User: The target is pyridoxine 5'-phosphate synthase from Hyphomicrobiales.

Target sequence: MIDDEFPRAEFNIEGYPTEDFLVLVEKHQPEQVTLVPDDPAQATSDHGWNFAAEAAFLTPIVKRLKKGGFRVSLFSDPDPAGVTAARDTGADRIELYTGPYGSYYSDPARAAKELEKLGKTADAALAAGLQVNAGHDLVVSNLPALAKRIPALAEVSIGHGLTADALEYGMAGTVGRFLKACGW

Starting minibinder: DDDDEELRELVRRGMEAAEERLEDIFEDGEVEGFRPDIEVEDDDDDDFSVSLRFELILNGQLIRLTVKVR

A model of the two together, with the target as the first chain:
């Protein structure tokens, strides 16, 4: 038992849904599972599912996990056109890939374009009955605009790639201590 | 700062929760490429939570584990 008071801890396991992965999820009983597409050329996911092409593959997997009691989240590019197919798999949430938005921290025009793609995708997802998370590549400087564009965002995550410059802006020392604690 | 103290306590709780679940998962197979990270999350009502994120390769498969505490 990892949660013995409030606030409560929530466990999420994220990966490509091989049989071994699904067995791992079913053994460890996370509160949420996040399904990501496989890319053997990369160590981490940098794109979402092609829902139109892959819903037939995903739907029985989502059904299995939902029967097991898991909340299911699907990794999504900022692309409103795929949202209906994602909903039709039976998933509970999408998680918006914010990498492109975050990568344009010094290019406001490009960041604004990516923000609008995220916003339109979130609007479509919420209208379809999905909950929306965002995360992984957000920083403190780009969160306010995202939260304003998507006020119904259920969760948003900030990743910190700390630099000497980030240490000057208030939270950097706290983040540094947390990285040490986490990296033991 | 009260916000700093609250954040440290959330991280401490998350680390304790993560350690137990990580130990269970590490017993399932060979682990390679372990990389921890910390993410701060903002809820809809302007509170925040802390997520501890771990990327690892377990038996040749990339997985990510997240423990969220609020």
């Amino acid at each position: 038992m990892i949660d013995d008071e409030f606030p409560r801890a929530e466990f999420n396991i994220e990966g490509y849904p091989t049989e071994d992965f699904l067995v791992l999820v079913e053994k460890h009983q996370p509160e949420q599972v996040t399904l990501v597409p496989d890319d053997p050329a990369q160590a981490t996911s940098d794109h979402g599912w092609n829902f139109a092409a892959e819903a037939a593959f995903l739907t029985p997997i989502v059904k299995r996990l939902k029967k097991g009691g898991f909340r299911v989240s699907l990794f999504s590019d900022p692309d409103p056109a795929g949202v209906t197919a994602a909903r039709d798999t039976g998933a509970d949430r999408i998680e918006l890939y914010t990498g492109p938005y975050g990568s344009y921290y010094s290019d406001p025009a490009r960041a604004a374009k990516e923000l609008e793609k995220l916003g339109k995708t979130a609007d479509a997802a919420l209208a379809a009955g999905l909950q929306v998370n965002a995360g992984h590549d957000l920083v403190v400087s780009n969160l306010p605009a995202l939260a304003k564009r998507i006020p119904a965002l259920a969760e948003v995550s900030i990743g910190h790639g700390l630099t000497a410059d980030a240490l000057e802006y208030g939270m950097a020392g706290t983040v540094g201590r947390f990285l040490k604690a986490c990296g033991w | 700062d009260d916000d700093d103290e609250e954040l440290r306590e959330l991280v401490r709780r998350g680390m304790e929760a993560a350690e137990e679940r990580l130990e269970d998962i590490f017993e399932d197979g060979e682990v390679e490429g372990f990389r921890p990270d910390i993410e701060v999350e903002d809820d809809d009502d302007d509170d925040f939570s802390v997520s501890l994120r771990f990327e690892l390769i377990l038996n040749g498969q990339l997985i990510r584990l997240t423990v969220k505490v609020r």

Advisor: The structures and effects described here are all computed predictions, not measurements.

User: What happens with aspartate in place of the binder's Glu39, alanine in place of Glu41 and leucine in place of Glu55?

Advisor: Both Glu39 and Glu41 hydrogen-bond to target Ser157, while Glu55 grazes target Thr44. Predicted binding is reduced, with no reliable pose. Shorter side chains may no longer reach Ser157.

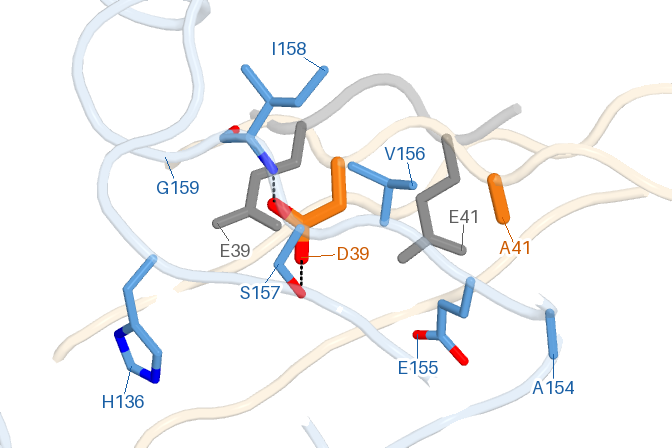
Aspartate at 39 and alanine at 41 near target Ser157 and Ile158, with old side chains gray, new ones orange and target residues blue. Here and below, any dashes link polar atoms that lie close in one sampled model; the discussion ignores those that don't recur across predictions.

User: And lysine in place of both Leu7 and Glu41, alanine in place of Arg8 and methionine in place of Leu62?

Advisor: Glu41 lies near target Glu155 and Leu62 against target Ala43; the others make no lasting contact. The variant has reduced predicted binding and no dependable pose. Lysine might be expected to suit nearby Glu155, but the cause is unresolved.

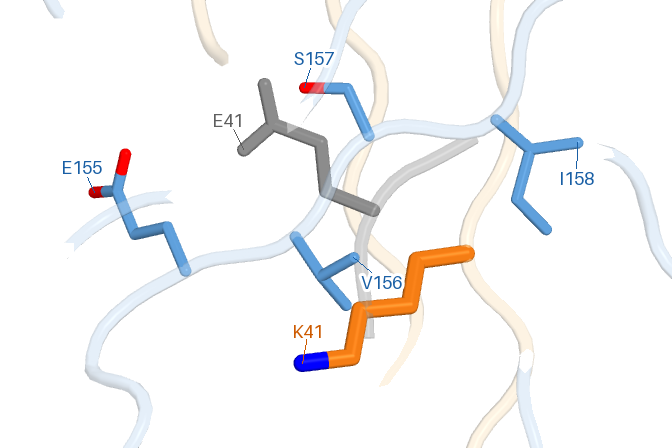
Lysine at 41, overlaid on the earlier pose, near target Glu155 and Ser157.

User: How about glutamate in place of Asp42 and Asp44, with lysine in place of Arg64?

Advisor: Asp42 pairs its backbone with target Val156, Asp44 brushes target Ala154, and Arg64 forms a salt bridge with target Glu14. Predicted binding is essentially unchanged. The pose shifts, pairing Glu42 with target Ile158. Lys64 loses the salt bridge but keeps its backbone bond to Glu14, which may matter more.

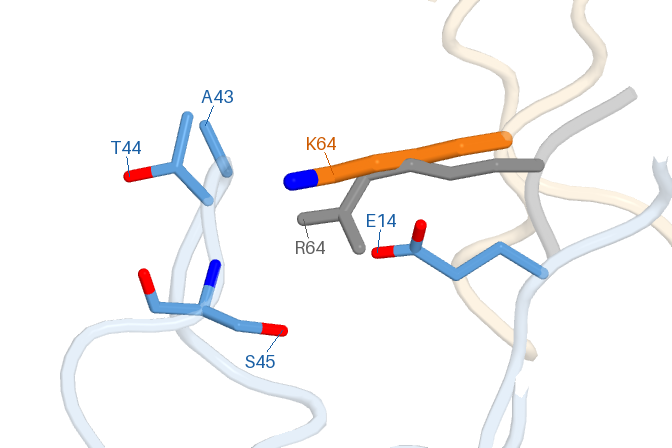
Lysine at 64 beside target Glu14 and Thr44.

User: What about proline in place of Asp43, serine in place of Gln61 and alanine in place of Leu62?

Advisor: Asp43 grazes target Ala154, Gln61 hydrogen-bonds to target Tyr16 and Thr18, and Leu62 meets target Ala43. Predicted binding stays about level. In a shifted pose, Ala62 rests on target Pro40, and Gln61's bonds are gone, suggesting they are dispensable.

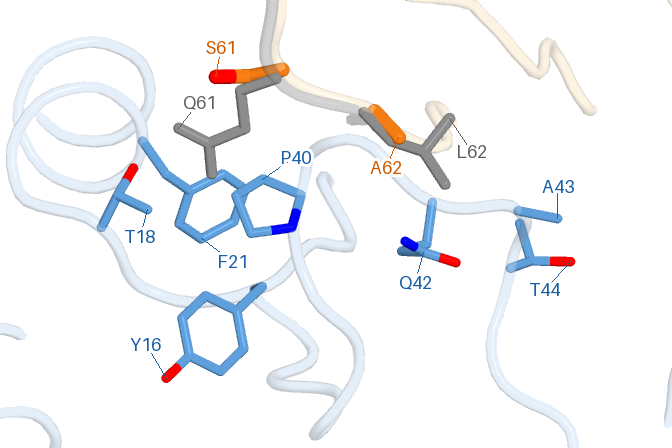
Serine at 61 and alanine at 62 near target Thr18, Pro40 and Ala43.

User: Suppose we put aspartate in place of Leu7 and Glu39, tyrosine in place of Leu22 and glutamate in place of Asp42?

Advisor: Neither leucine holds the target steadily, while Glu39 and Asp42 bond to target Ser157 and Val156. Predicted binding is sharply reduced, leaving no trustworthy pose. Glu42 was tolerated earlier, so suspicion falls on Asp39 or on the leucine substitutions, which could disturb the binder's helix.

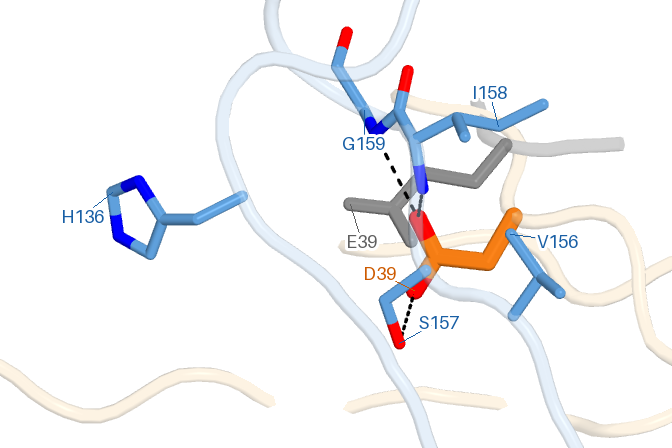
Aspartate at 39 near target Ser157 and Ile158.

User: What of valine in place of Ile25, alanine in place of Val40 and phenylalanine in place of Lys68?

Advisor: On the target, Ile25 touches Phe11 and His28, Val40 pairs with Ile158, and Lys68 makes a salt bridge with Glu155. Here predicted binding is reduced, and the pose is uncertain. Smaller hydrophobic side chains or the lost charge could be responsible.

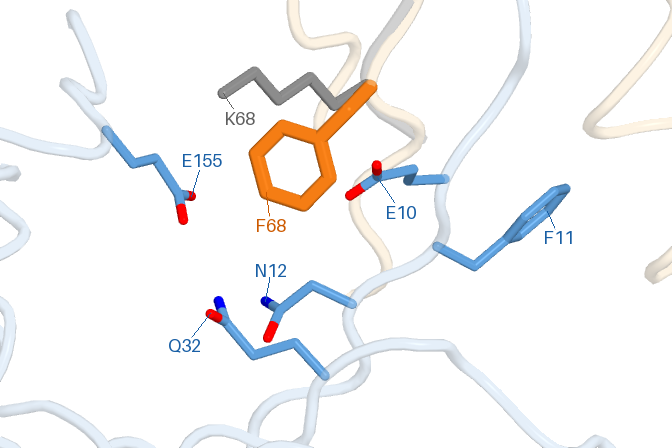
Phenylalanine at 68 near target Glu10 and Glu155.

User: And arginine in place of Leu58, with phenylalanine in place of Leu62?

Advisor: These leucines rest on target Leu24 and Ala43, respectively. Predicted binding is improved, making this the baseline. The pose shifts, and Arg58 keeps Leu24 while adding a salt bridge to target Asp20. Phe62 spreads over the target's Ala41 to Ala43 and bonds to Pro40's backbone. Both charge pairing and broader packing plausibly help.

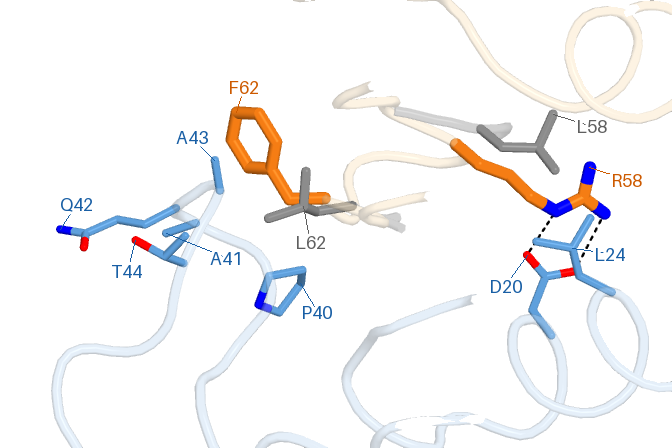
Arginine at 58 and phenylalanine at 62 with target Asp20, Leu24 and the Pro40 loop.

User: What about lysine in place of Glu16 and Arg35, arginine in place of Glu39 and leucine in place of Asn59?

Advisor: Glu16 has no steady partner. Arg35 touches target Gly159 and His160, Glu39 sits near target Glu155, and Asn59 hydrogen-bonds to target Asp20. A large reduction in predicted binding follows, with no settled pose. Leucine cannot make Asn59's side-chain bonds, though any of the substitutions could contribute.

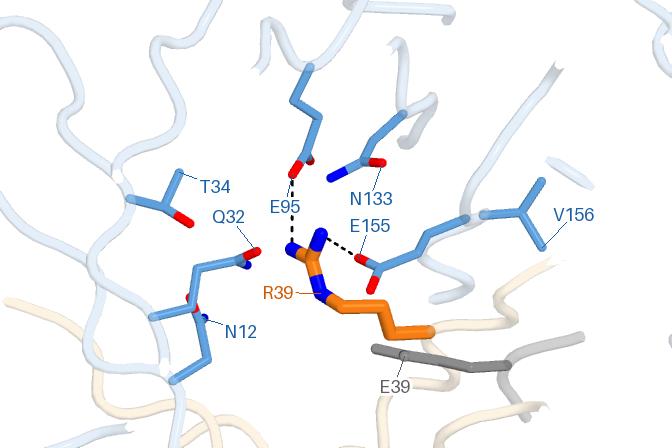
Arginine at 39 near target Glu155 and Val156.

User: How does the baseline fare with glutamate in place of Asp4, phenylalanine in place of Arg13 and valine in place of Ala17?

Advisor: Asp4 skims target Met171; the other two lack stable contacts. Predicted binding improves, and the baseline takes all three. With the pose shifted, Phe13 lies on target Pro7 and Arg8, and Val17 on target Ala9, while Glu4 finds no regular partner. The helix probably benefits from added nonpolar contact.

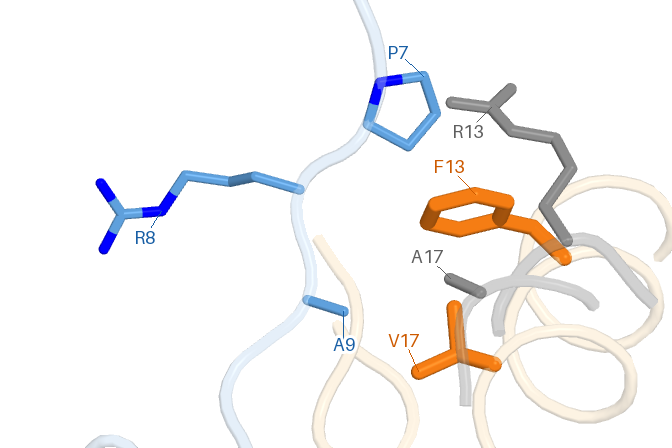
Phenylalanine at 13 and valine at 17 against target Pro7, Arg8 and Ala9, with the old binder overlaid on the new pose.

User: And proline in place of Asp24, isoleucine in place of Pro36, leucine in place of Glu41 and phenylalanine in place of Leu52?

Advisor: On the target, Asp24 grazes His28, Pro36 touches Phe178, Leu52 just reaches it, and Glu41 meets Ser157. Predicted binding is improved, and all four carry forward. Pro24 still grazes His28, and Ile36 and Phe52 make no firm contact. Leu41 now leans on target Ile158, a hydrophobic match that may outweigh losses elsewhere, including Lys68's salt bridge.

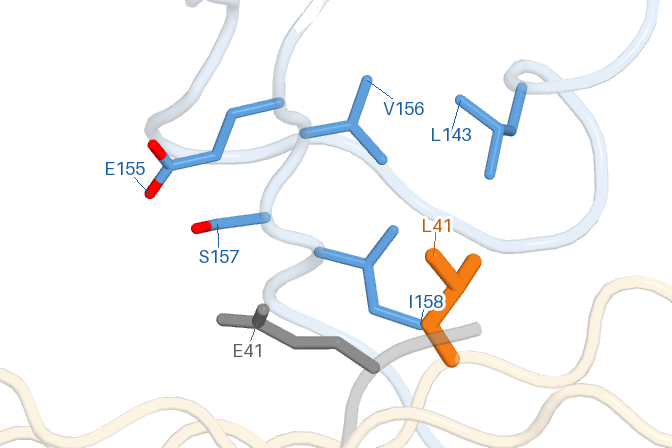
Leucine at 41 beside target Ser157 and Ile158.

User: What about glutamate in place of Asp28 and Asp37, with serine in place of Glu39?

Advisor: Asp28 engages target Lys27 and His28, Asp37 has no fixed partner, and Glu39 bonds to target Ile158's backbone. Predicted binding is about the same, so the baseline stands. Glu28 preserves the salt bridge and hydrogen bond, suggesting either acid serves. Glu37 and Ser39 touch only lightly, so this baseline apparently doesn't need Glu39's bond.

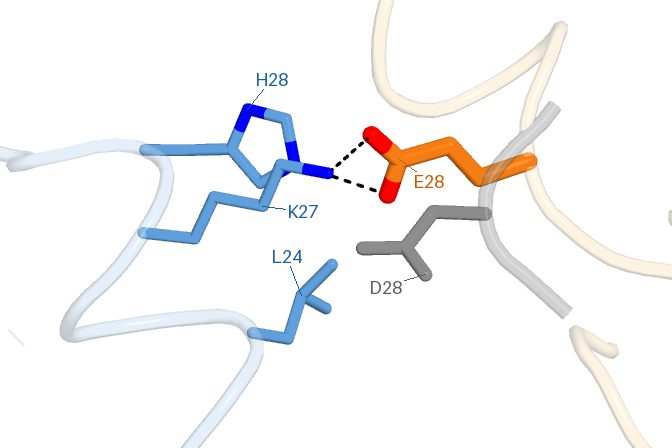
Glutamate at 28 with target Lys27 and His28.

User: Suppose we put asparagine in place of Arg21, lysine in place of Glu32 and arginine in place of Ile36?

Advisor: Only Arg21 has steady partners, lying on target Phe11, bonding to Gln29's backbone and pairing with Glu31. Predicted binding is greatly reduced, and no convincing pose emerges. Asparagine lacks arginine's reach and charge, a plausible but unisolated cause.

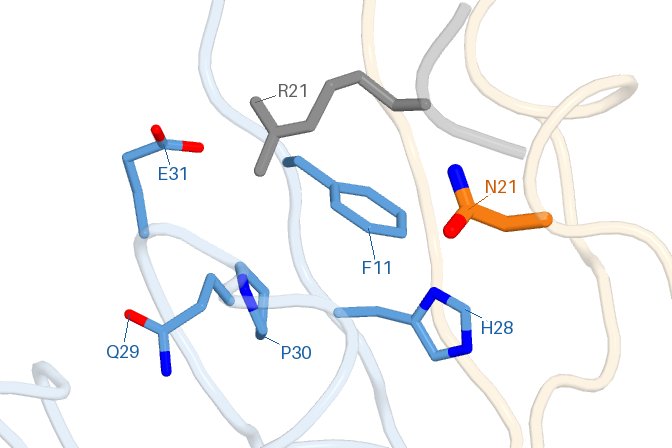
Asparagine at 21, overlaid on the earlier pose, near target Phe11, Gln29 and Glu31.

User: And histidine in place of Phe26, proline in place of Glu27 and Glu39, and isoleucine in place of Thr66?

Advisor: Phe26 and Glu27 make no sustained contact, Glu39 bonds to target Ile158, and Thr66 pairs its backbone with target Asn12. The result is strongly reduced predicted binding, without a clear pose. Proline lacks a backbone hydrogen to donate and may distort the helix at 27 or the strand at 39.

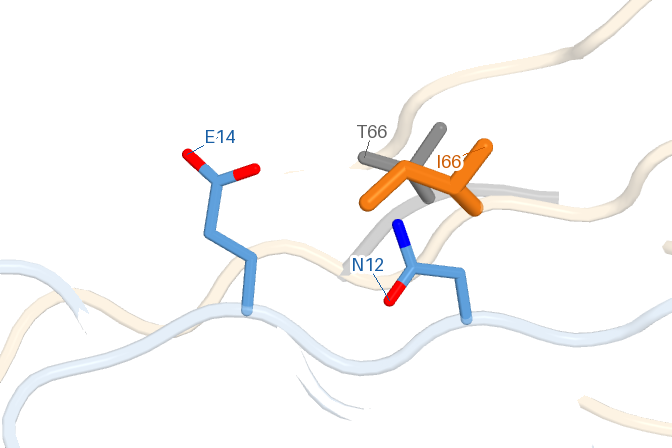
Isoleucine at 66 near target Asn12 and Glu14.

User: How about tyrosine in place of Glu9, isoleucine in place of Leu22 and leucine in place of Ile38?

Advisor: Of these, only Leu22 holds a contact, with target Phe11. Predicted binding is improved, giving a new baseline. Ile22 keeps Phe11, and Tyr9 reaches target Pro7. Leu38 nestles against target Thr174, Val175 and Phe178, with backbone bonds to Gly161 and Leu162. Its shape may fit this largely nonpolar patch better, though the credit cannot be separated.

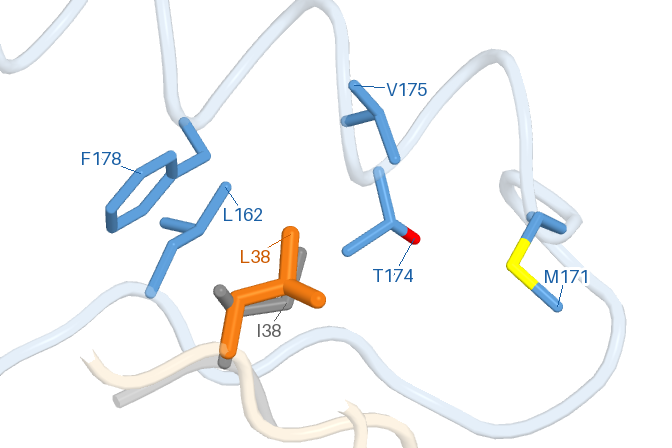
Leucine at 38 against target Thr174, Val175 and Phe178.

User: What about glutamine in place of Leu38, asparagine in place of Phe52, proline in place of Arg58 and phenylalanine in place of Lys68?

Advisor: Leu38 occupies that patch, Phe52 brushes target Val175, Arg58 pairs with target Asp20, and Lys68 bonds to the backbones of target Glu10 and Val156. Predicted binding is heavily reduced, with no credible pose. The variant probably sacrifices both hydrophobic packing and polar bonds.

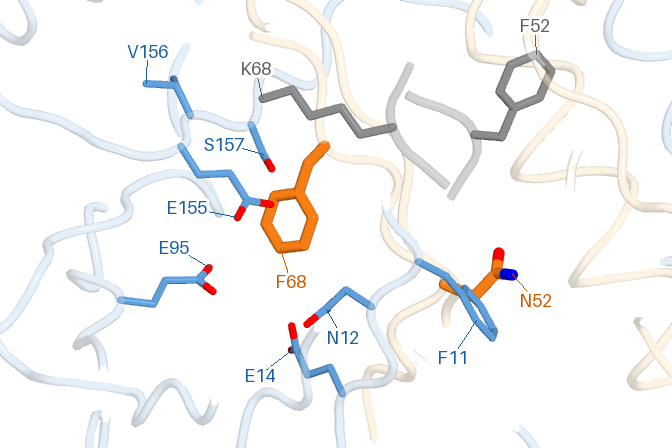
Phenylalanine at 68 and asparagine at 52, overlaid on the earlier pose, with target Asn12, Glu155 and Val156.

User: Which design comes out best, and what does this target want?

Advisor: The baseline that gained Tyr9, Ile22 and Leu38 is best, with a confidently modelled interface and predicted binding far above the start.

Final sequence: DDDEEELRYLVRFGMEVAEERIEPIFEDGEVEGFRIDLEVLDDDDDDFSVSFRFELIRNGQFIRLTVKVR

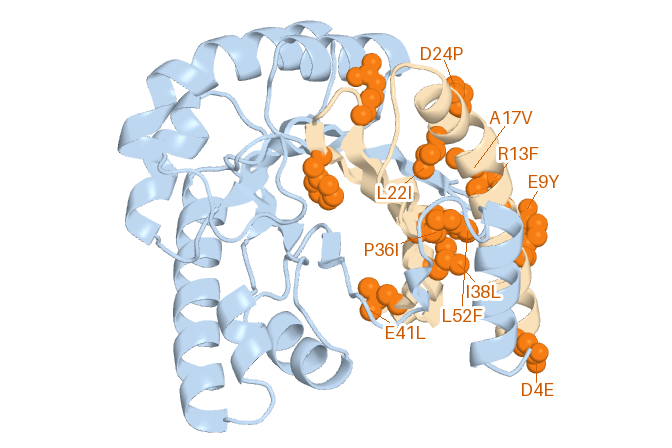
The final complex, target pale blue and binder pale orange, with side chains that differ from the start as orange spheres.

The predictions favor a binder strand, positions 64 to 70, pairing its backbone with the target's Arg8 to Glu14, and backbone bonds from positions 34 to 38 to the target's Gly161 to Ala166. They favor aromatic or aliphatic side chains at 9, 13 and 17 over target Pro7 and Ala9, aliphatic ones at 22 and 25 on Phe11, leucine at 38 beside Val175 and Phe178, and phenylalanine at 62 on the Pro40 loop.

Preferred charges are arginine at 21 and 58, facing target Glu31 and Asp20, and an acid at 28, facing Lys27. Since substitutions came in groups, the cautions are tentative: avoid shortening Arg21, making 38 polar, or putting phenylalanine at 68 or proline at 27, 39 or 58.